The target is an HPt domain-containing protein from Vibrio, possibly a single domain of it.

Target sequence: MIDFSPFFKELDNNSESIQLVLEAFLEEYRDCQRTINQLYKEQNWPQLFMLAHSLKGILTSFGETEVSALLTNIETQSRVNGPVNEVDINEICQLMPLVEFQVKRELDKSIDSPEQCE

Starting nanobody (numbered sequentially along the chain): QVKLEESGGGSVQAGGSLRLSCAASGHIFNVLLVGWFRQVPGKEREGVARIFQSSGRLWYADSVRDRFTISQDNAKNTVYLQMNSLKLEDTAIYYCTLLQYTDDTGSGFQIVWGQGTQVTVSS

Computed backbone of the complex, before any changes:
Amino acid sequence: MIDFSPFFKELDNNSESIQLVLEAFLEEYRDCQRTINQLYKEQNWPQLFMLAHSLKGILTSFGETEVSALLTNIETQSRVNGPVNEVDINEICQLMPLVEFQVKRELDKSIDSPEQCE
Amino acid sequence: QVKLEESGGGSVQAGGSLRLSCAASGHIFNVLLVGWFRQVPGKEREGVARIFQSSGRLWYADSVRDRFTISQDNAKNTVYLQMNSLKLEDTAIYYCTLLQYTDDTGSGFQIVWGQGTQVTVSS
């Protein structure tokens, strides 16, 4: 479960700014696990590094920690031209749909101007 | 550091048109989206139009759909908002915004706002 609270605070709890970033994430990274797996199979370490770097950056901004840790491993291994750990690739591919679901759910709350939590 | 400068605002009668421009300068990385927001004093800022850079998809608020058109000229690092059939309720300060990646912190992205340009629609 991603804790978006620090992310919301950084955006001053502004629903439009939150919506903007969450929409951009979904547009940029929807189904990216297919791209990650393809780059791994091709041993395209430069492109896998670039993707891991950028994806990790936005996930850490959301407060995501599980996939972010795996992407750190991928980033480090790709930087030195591999080999990249297949177990980490497979785990990222399993977890990314759950991340996407959580982001989509959070986006839907932002659009509906969610009730105050107390 | 990225800077955004809006221009093209002003006063116009209802039914008229204006074209806003937003020029970006500075350290421009991979941009995820560009867009326009507006704010009536005392109210929250609301989205008007966006361009998603990866897909080219456009988004418009329902209140401006079919009247406003967002576009961009990447050679000039400039975003435009064509506003037609303007109404009194379109009176606001219009802000350009840009979302991009950053490589030099742990944040992963950055939202940049312009200073705003006033649009006033009169009867």
């Amino acid at each position: 479960m991603i804790d978006f609270s620090p992310f919301f605070k950084e955006l001053d709890n502004n629903s439009e700014s939150i919506q903007l970033v969450l929409e951009a994430f979904l547009e940029e990274y929807r189904d990216c696990q297919r791209t990650i797996n393809q780059l791994y199979k091709e041993q395209n370490w430069p492109q896998l590094f670039m993707l891991a770097h950028s994806l990790k950056g936005i996930l850490t901004s959301f407060g995501e920690t599980e996939v972010s840790a795996l992407l750190t491993n991928i980033e480090t291994q790709s930087r030195v031209n591999g080999p990249v750990n297949e177990v980490d690739i497979n785990e990222i591919c399993q977890l990314m749909p759950l991340v996407e679901f959580q982001v989509k759910r959070e986006l839907d709350k932002s659009i509906d101007s969610p009730e105050q939590c107390e | 550091q990225v800077k955004l400068e809006e221009s093209g605002g002003g006063s116009v009668q209802a039914g008229g048109s204006l074209r806003l421009s937003c020029a970006a300068s500075g350290h421009i990385f991979n941009v995820l989206l560009v867009g326009w927001f507006r704010q009536v004093p005392g109210k929250e800022r609301e989205g008007v139009a966006r361009i998603f850079q990866s897909s080219g998809r456009l988004w418009y608020a329902d209140s401006v759909r079919d009247r406003f058109t967002i576009s961009q000229d990447n050679a000039k690092n400039t975003v435009y908002l064509q506003m037609n059939s303007l109404k009194l309720e379109d009176t606001a300060i219009y802000y350009c915004t840009l979302l991009q990646y950053t490589d030099d912190t742990g944040s992963g992205f950055q939202i940049v706002w312009g200073q705003g340009t006033q649009v006033t629609v009169s009867s």

All structures and binding effects here are computed, not measured, and may be mistaken.

The first mutant carries R57->H in CDR2 and is predicted to bind about as well as the starting nanobody. The arginine forms a salt bridge with target E27, whereas the histidine simply rests against that glutamate. The salt bridge thus seems dispensable when another contact replaces it. The starting design remains the reference, the best design so far and the one on which each new mutant is built.

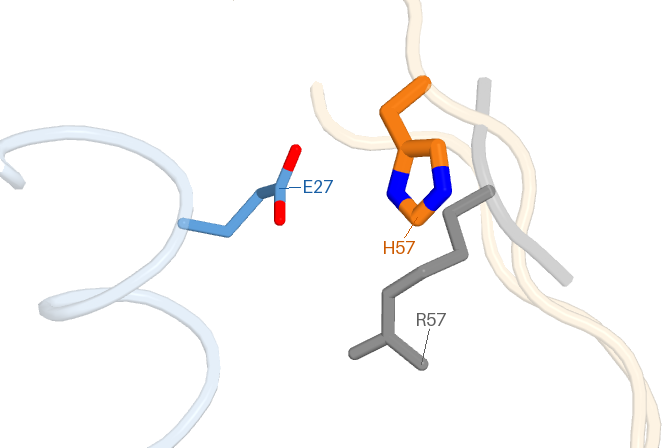
R57->H beside target E27, with the old side chain in gray, the new one in orange and the target in blue. Each close-up shows one of several predicted models, with close polar atoms joined by dashes; the text goes by what most predictions agree on, which may be fewer bonds.

With G108->D in CDR3, predicted affinity falls. The glycine only grazes target G57 and S61, and the mutant cannot be placed reliably on the target. A carboxylate may be poorly accommodated so near this surface, but there are no new contacts to confirm it.

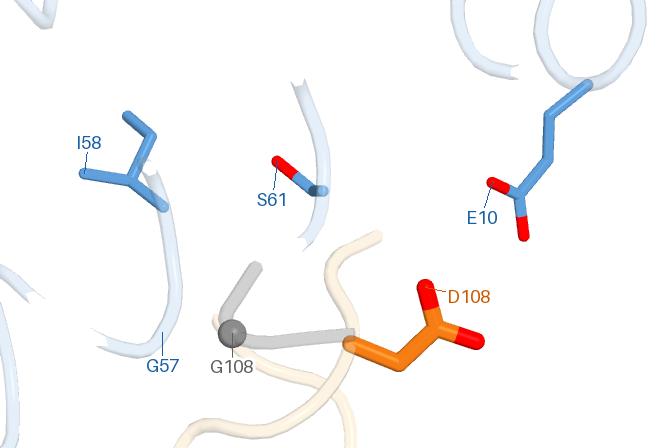
G108->D with target E10, G57, I58 and S61.

At the same position, G108->L leaves predicted affinity essentially unchanged. The leucine reaches target E10, while binder F109 gains contact with target I58 and binder W113 with target E16. In exchange, binder Y101 loses target Y29 and S54. Position 108 evidently has room for a side chain, which suggests that the trouble with aspartate is charge or polarity more than size. Neither mutation is kept.

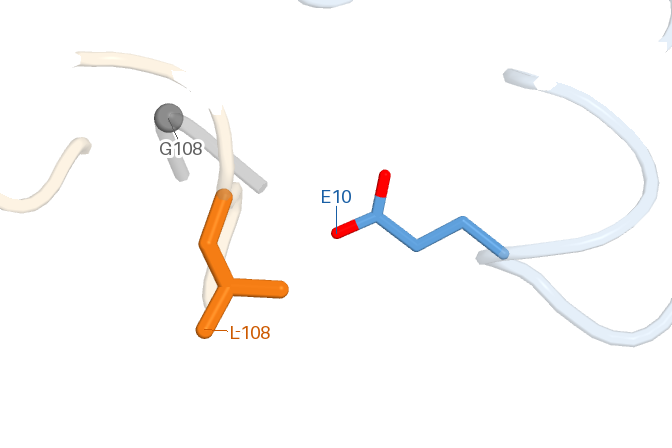
G108->L with target E10.

The CDR3 mutant L99->R is predicted to bind worse and is discarded. In the reference, the leucine lies against target V21, and with arginine no dependable arrangement of the complex emerges. The likely cause is that a long, charged side chain is a poor partner for a nonpolar patch of helix.

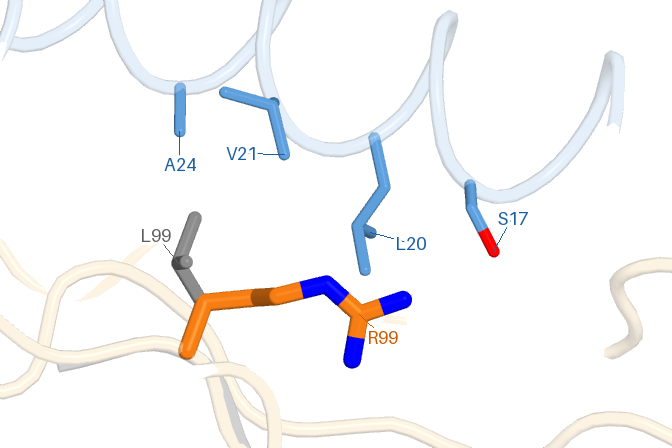
L99->R with target S17, L20, V21 and A24.

G106->A, also in CDR3, is expected neither to help nor to hurt. The glycine brushes target G57, and the alanine has no lasting partner. Nearby, binder Y101 trades target Y29 and S54 for I58, binder F109 also meets I58, and binder S107 meets target E10. The loop appears to rearrange without net benefit, so the reference stands.

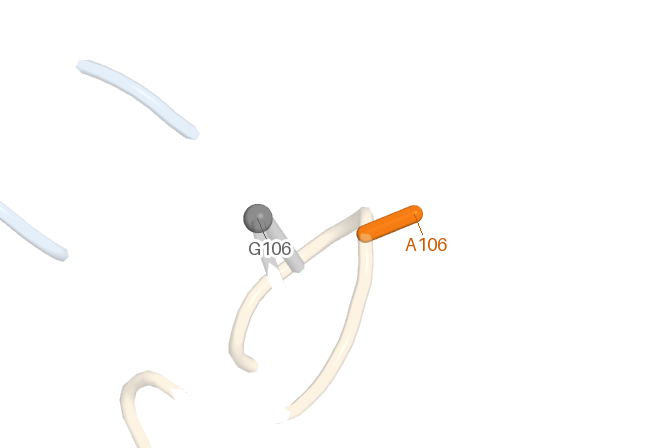
G106->A, with no target residue near enough to draw.

Predicted affinity holds level with S54->Y in the binder's CDR2. Where the serine only skims target E28, the tyrosine lies against it and adds a backbone hydrogen bond, and binder S55 gains such a bond too. However, binder R57 comes close to the like-charged target R30, which may offset these gains. The serine is retained.

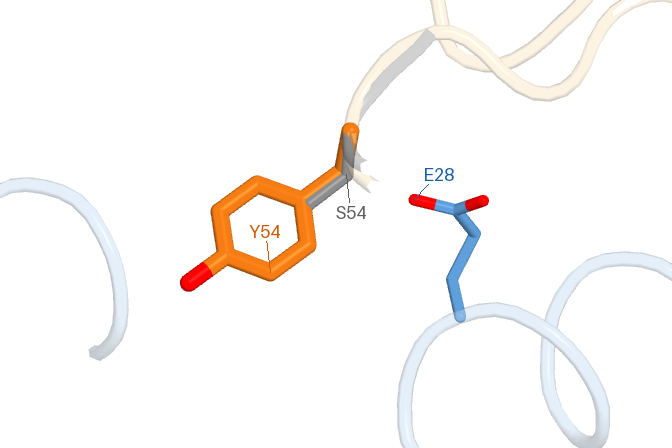
Binder S54->Y with target E28.

The G106->P mutant is predicted to bind much like the reference and is not adopted. Like alanine, proline makes no persistent target contact, and the hydrogen bond from binder Y101 to target Y29 again disappears. Because proline restricts the backbone, its tolerance suggests that this design does not depend on glycine's flexibility here.

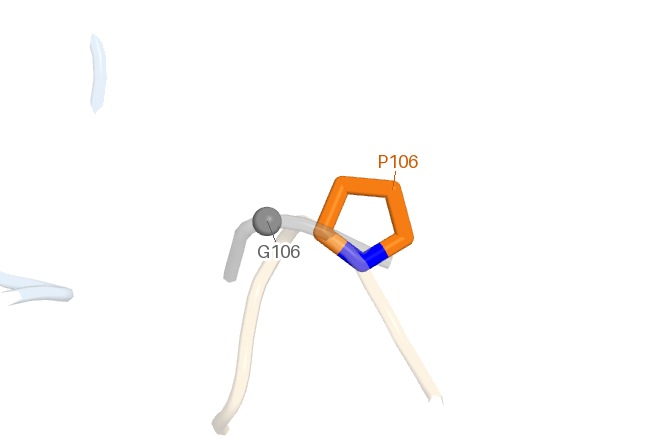
G106->P, with no target residue within drawing range.

R57->Y makes no appreciable difference to predicted affinity. The tyrosine, like the earlier histidine, leans on target E27 in place of the salt bridge. A ring seems to serve about as well as a positive charge at this position, and the arginine stays.

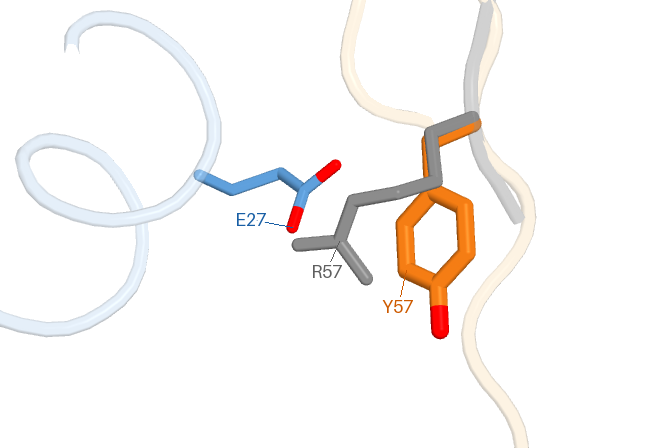
R57->Y with target E27.

With D103->E in CDR3, the modelled interface improves. The aspartate has no stable partner, but glutamate, longer by one methylene, forms a hydrogen bond with target H53. Binder Y101 shifts from target Y29 and S54 to I58 and the backbone of G57. The binder's framework residue R45 gains a salt bridge with target E16, while binder I111 leaves target V21. Since the charge is unchanged, extra reach is the plausible trigger. This mutant becomes the reference.

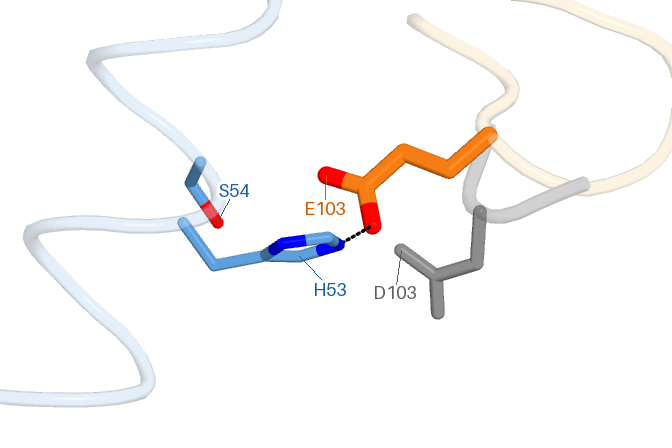
D103->E with target H53 and S54.

Combining L33->V in CDR1 with R50->T and R57->P in CDR2 makes predicted affinity fall sharply. In the reference, binder L33 contacts target L20 and A24, binder R50 lies on L20 and pairs with target E23, and binder R57 pairs with target E27. The mutant yields no trustworthy complex. Shorter side chains could uncover L20, both salt bridges become impossible, and proline may distort the backbone, but these effects cannot be separated. None of the three is carried forward.

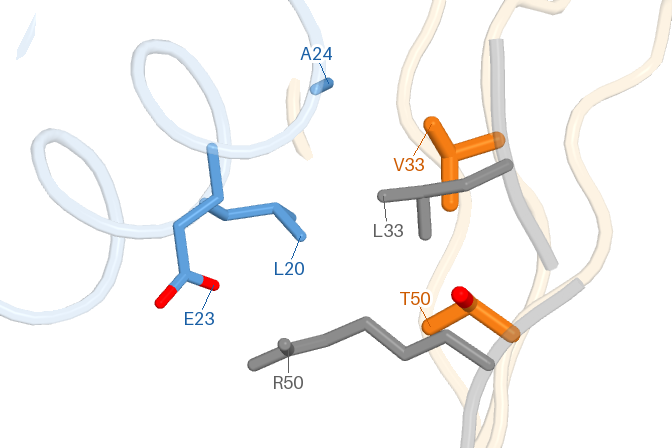
L33->V and R50->T with target L20, E23 and A24.

A mutant combining F52->Y in CDR2 with Y101->W and F109->W in CDR3 is predicted to bind better and becomes the reference. Binder Y52 keeps target A24 and E27 but lets go of E28. Binder W101 gives up the tyrosine's hydrogen bonds and lies across target G57, I58 and S61. Binder W109 preserves the nonpolar contacts with target F7, V21, I58 and F62, adding a hydrogen bond to S61 and a backbone hydrogen bond to E10. Binder S55 and R57 also gain contacts with target E28 and E27, respectively. Larger rings may cover this surface more fully, although this comparison cannot credit any single mutation.

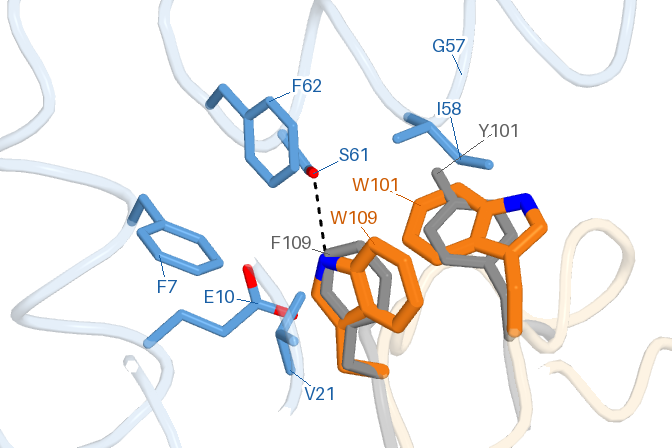
F109->W and Y101->W with target F7, E10, V21, G57, I58, S61 and F62.

Predicted affinity rises with T102->D in CDR3, and the mutation is kept. Neither threonine nor aspartate holds a target contact, and no contact changes elsewhere, so the contacts do not explain the gain. An effect on the shape of the loop between binder W101 and E103 is one possibility.

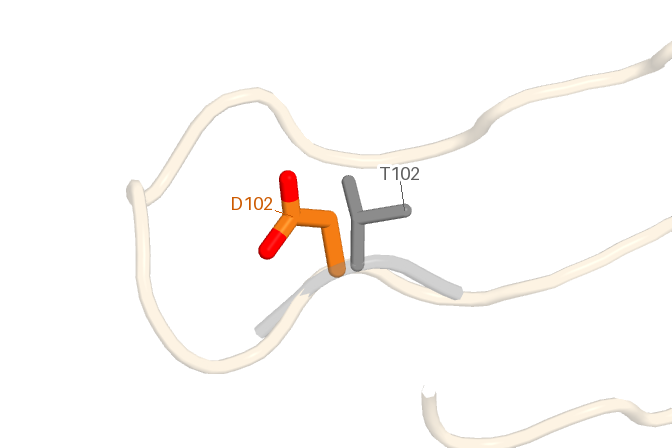
T102->D, with no target residue close enough to show.

The modelled interface deteriorates with W101->K. The tryptophan covers target G57, I58 and S61, whereas lysine makes only glancing contact with G57 and S61. Binder N30 also loses its hydrogen bond to target Y29, although binder W109 gains a backbone bond to target E10. A helical glycine such as G57 leaves a flat patch that probably suits a broad ring better than a flexible, charged chain. W101 is retained.

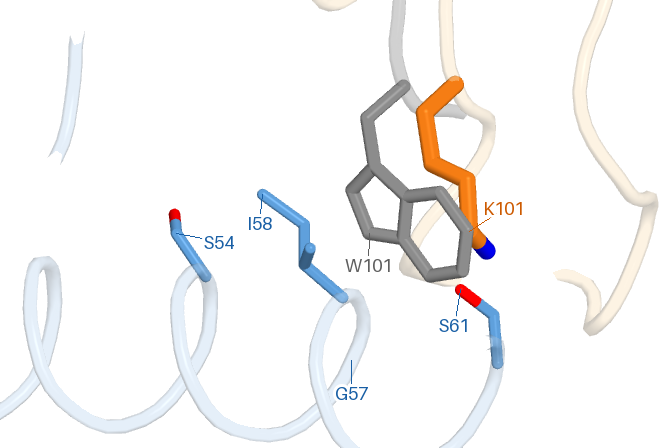
W101->K with target S54, G57, I58 and S61.

Together, Y52->F, G106->P and W109->F are expected to hurt binding greatly. Binder F52 still contacts target A24 and E27 and adds E23, and P106, like the glycine, has no regular partner. Binder F109 sits among target F7, V21, I58 and F62 but lacks the hydrogen bond to S61. Three binder residues also lose target contacts: N30 with Y29, L99 with L20 and E103 with S54. The missing bond to S61 is a candidate cause, but this mutant alone cannot apportion the loss. The reference is unchanged.

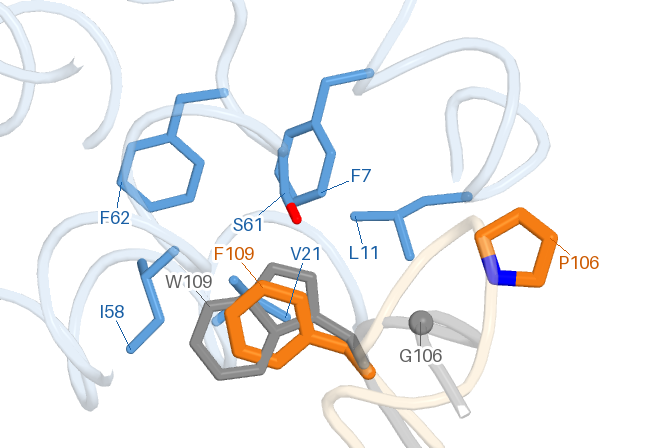
W109->F and G106->P with target F7, L11, V21, I58, S61 and F62.

S107->P in CDR3 lowers predicted affinity and is dropped. Serine and proline both make only marginal contact with target E10. Binder Y52 gains target E28 and binder W109 gains a backbone hydrogen bond to E10, while the bond from binder N30 to target Y29 is lost. These mixed changes do not clearly account for the result, though proline may constrain the loop unfavorably here.

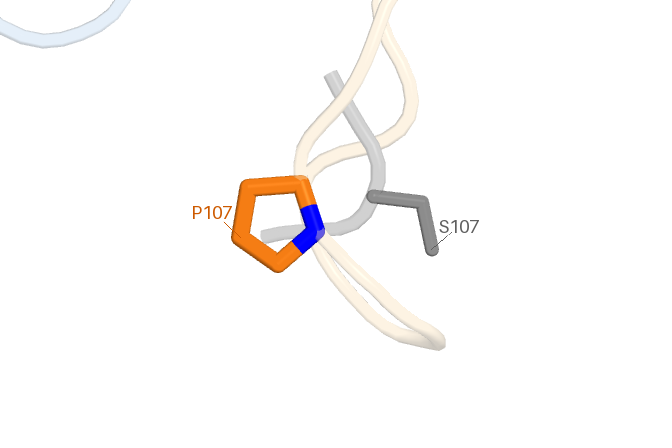
S107->P, with no target residue near enough to draw.

With L32->N in CDR1, the nanobody is predicted to bind far worse. The leucine rests against target A24 and E28, one helical turn apart, and the mutant has no reliably modelled binding mode. Asparagine is similar in size but polar, so the loss probably reflects a need for a nonpolar side chain against the alanine and the glutamate's aliphatic stem. The leucine stays.

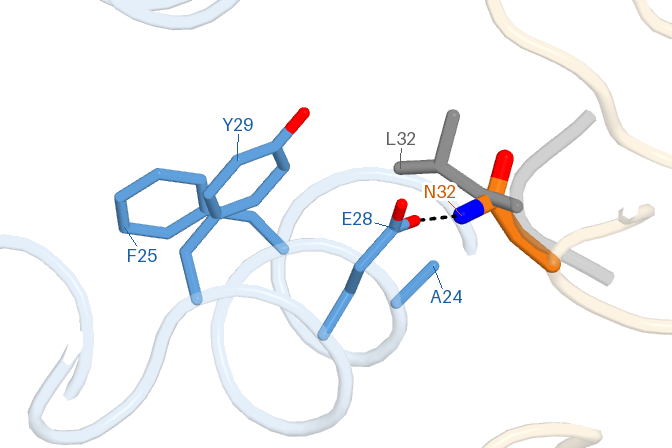
L32->N with target A24, F25, E28 and Y29.

F29->S, also in the binder's CDR1, is expected to help, and the mutant becomes the reference. Neither side chain engages the target consistently, so the contacts offer no explanation. Removing a bulky ring might let CDR1 settle more favorably around binder N30 and L32, but that is conjecture.

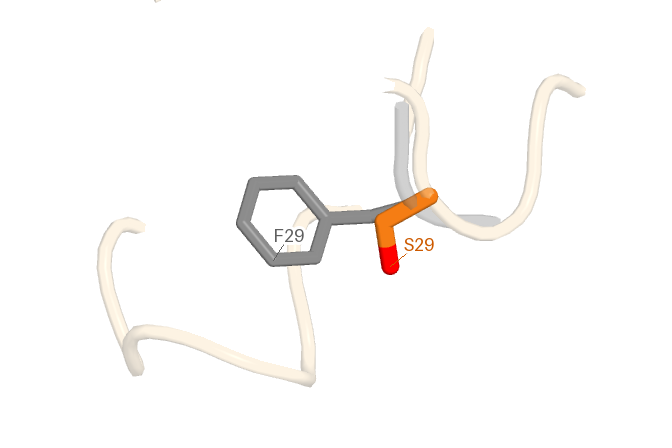
Binder F29->S, with no target residue within drawing range.

When W109->F is made alone, predicted affinity falls steeply, and the mutation is rejected. Phenylalanine keeps the contacts with target F7, V21, I58 and F62 and touches S61, but it has no indole NH with which to donate a hydrogen bond. Binder W101 also loses target S61, and binder Q53 and S55 lose hydrogen bonds to target E28. New contacts from binder S54 to E28 and from binder E103 to target H53 do not compensate. This mutant isolates the importance of W109, probably a matter of both its larger ring and its bond to S61, and the same mutation could suffice to explain the loss in the earlier triple mutant containing it.

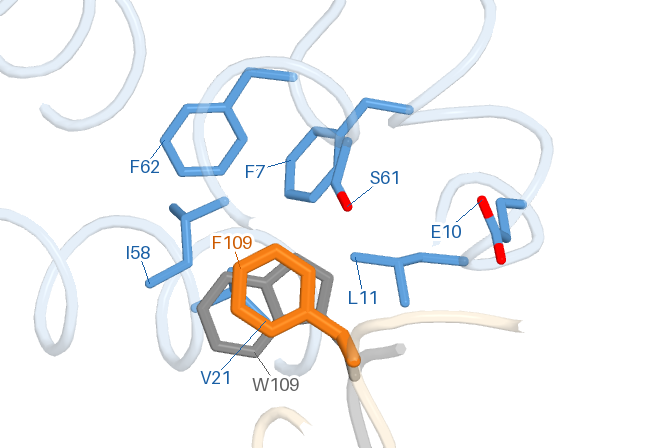
W109->F with target F7, E10, L11, V21, I58, S61 and F62.

The best design overall carries F29->S, F52->Y, Y101->W, T102->D, D103->E and F109->W. It is predicted to bind far better than the starting nanobody, and its interface is modelled with confidence.

Final sequence: QVKLEESGGGSVQAGGSLRLSCAASGHISNVLLVGWFRQVPGKEREGVARIYQSSGRLWYADSVRDRFTISQDNAKNTVYLQMNSLKLEDTAIYYCTLLQWDEDTGSGWQIVWGQGTQVTVSS

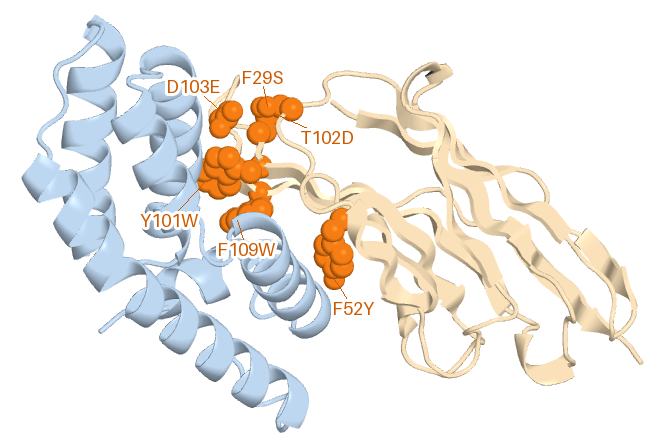
The whole final complex, with the target in pale blue, the binder in pale orange and side chains that differ from the start as orange spheres.

For this target, the predictions favor large aromatic side chains in CDR3. Binder position 109 calls for tryptophan, which contacts the nonpolar cluster of target F7, V21, I58 and F62 while hydrogen bonding to S61. Position 101 suits a broad ring over target G57 and I58, and position 103 does better with glutamate than aspartate, apparently because it reaches target H53 and S54. Aspartate at binder position 102 and serine at 29 are also favored, for reasons the contacts do not reveal.

Along the target helix bearing L20, V21 and A24, the models favor nonpolar cover, supplied by binder L32, L33, F37 and L99. The adjoining acidic residues take charged or polar partners: binder R45 pairs with target E16, binder R50 with target E23, and binder Y52 and R57 meet target E27, while binder residues 53 to 55 hydrogen bond to target E28. Several of these roles are seen only in the structures and are not tested singly, and position 57 accepts histidine or tyrosine in the starting design.

The predictions argue against a polar or charged replacement at binder positions 32, 99 and 101, aspartate at 108, proline at 107, and the combination of L33->V, R50->T and R57->P. They also strongly disfavor reducing W109 to phenylalanine, even though the nonpolar contacts at that position survive.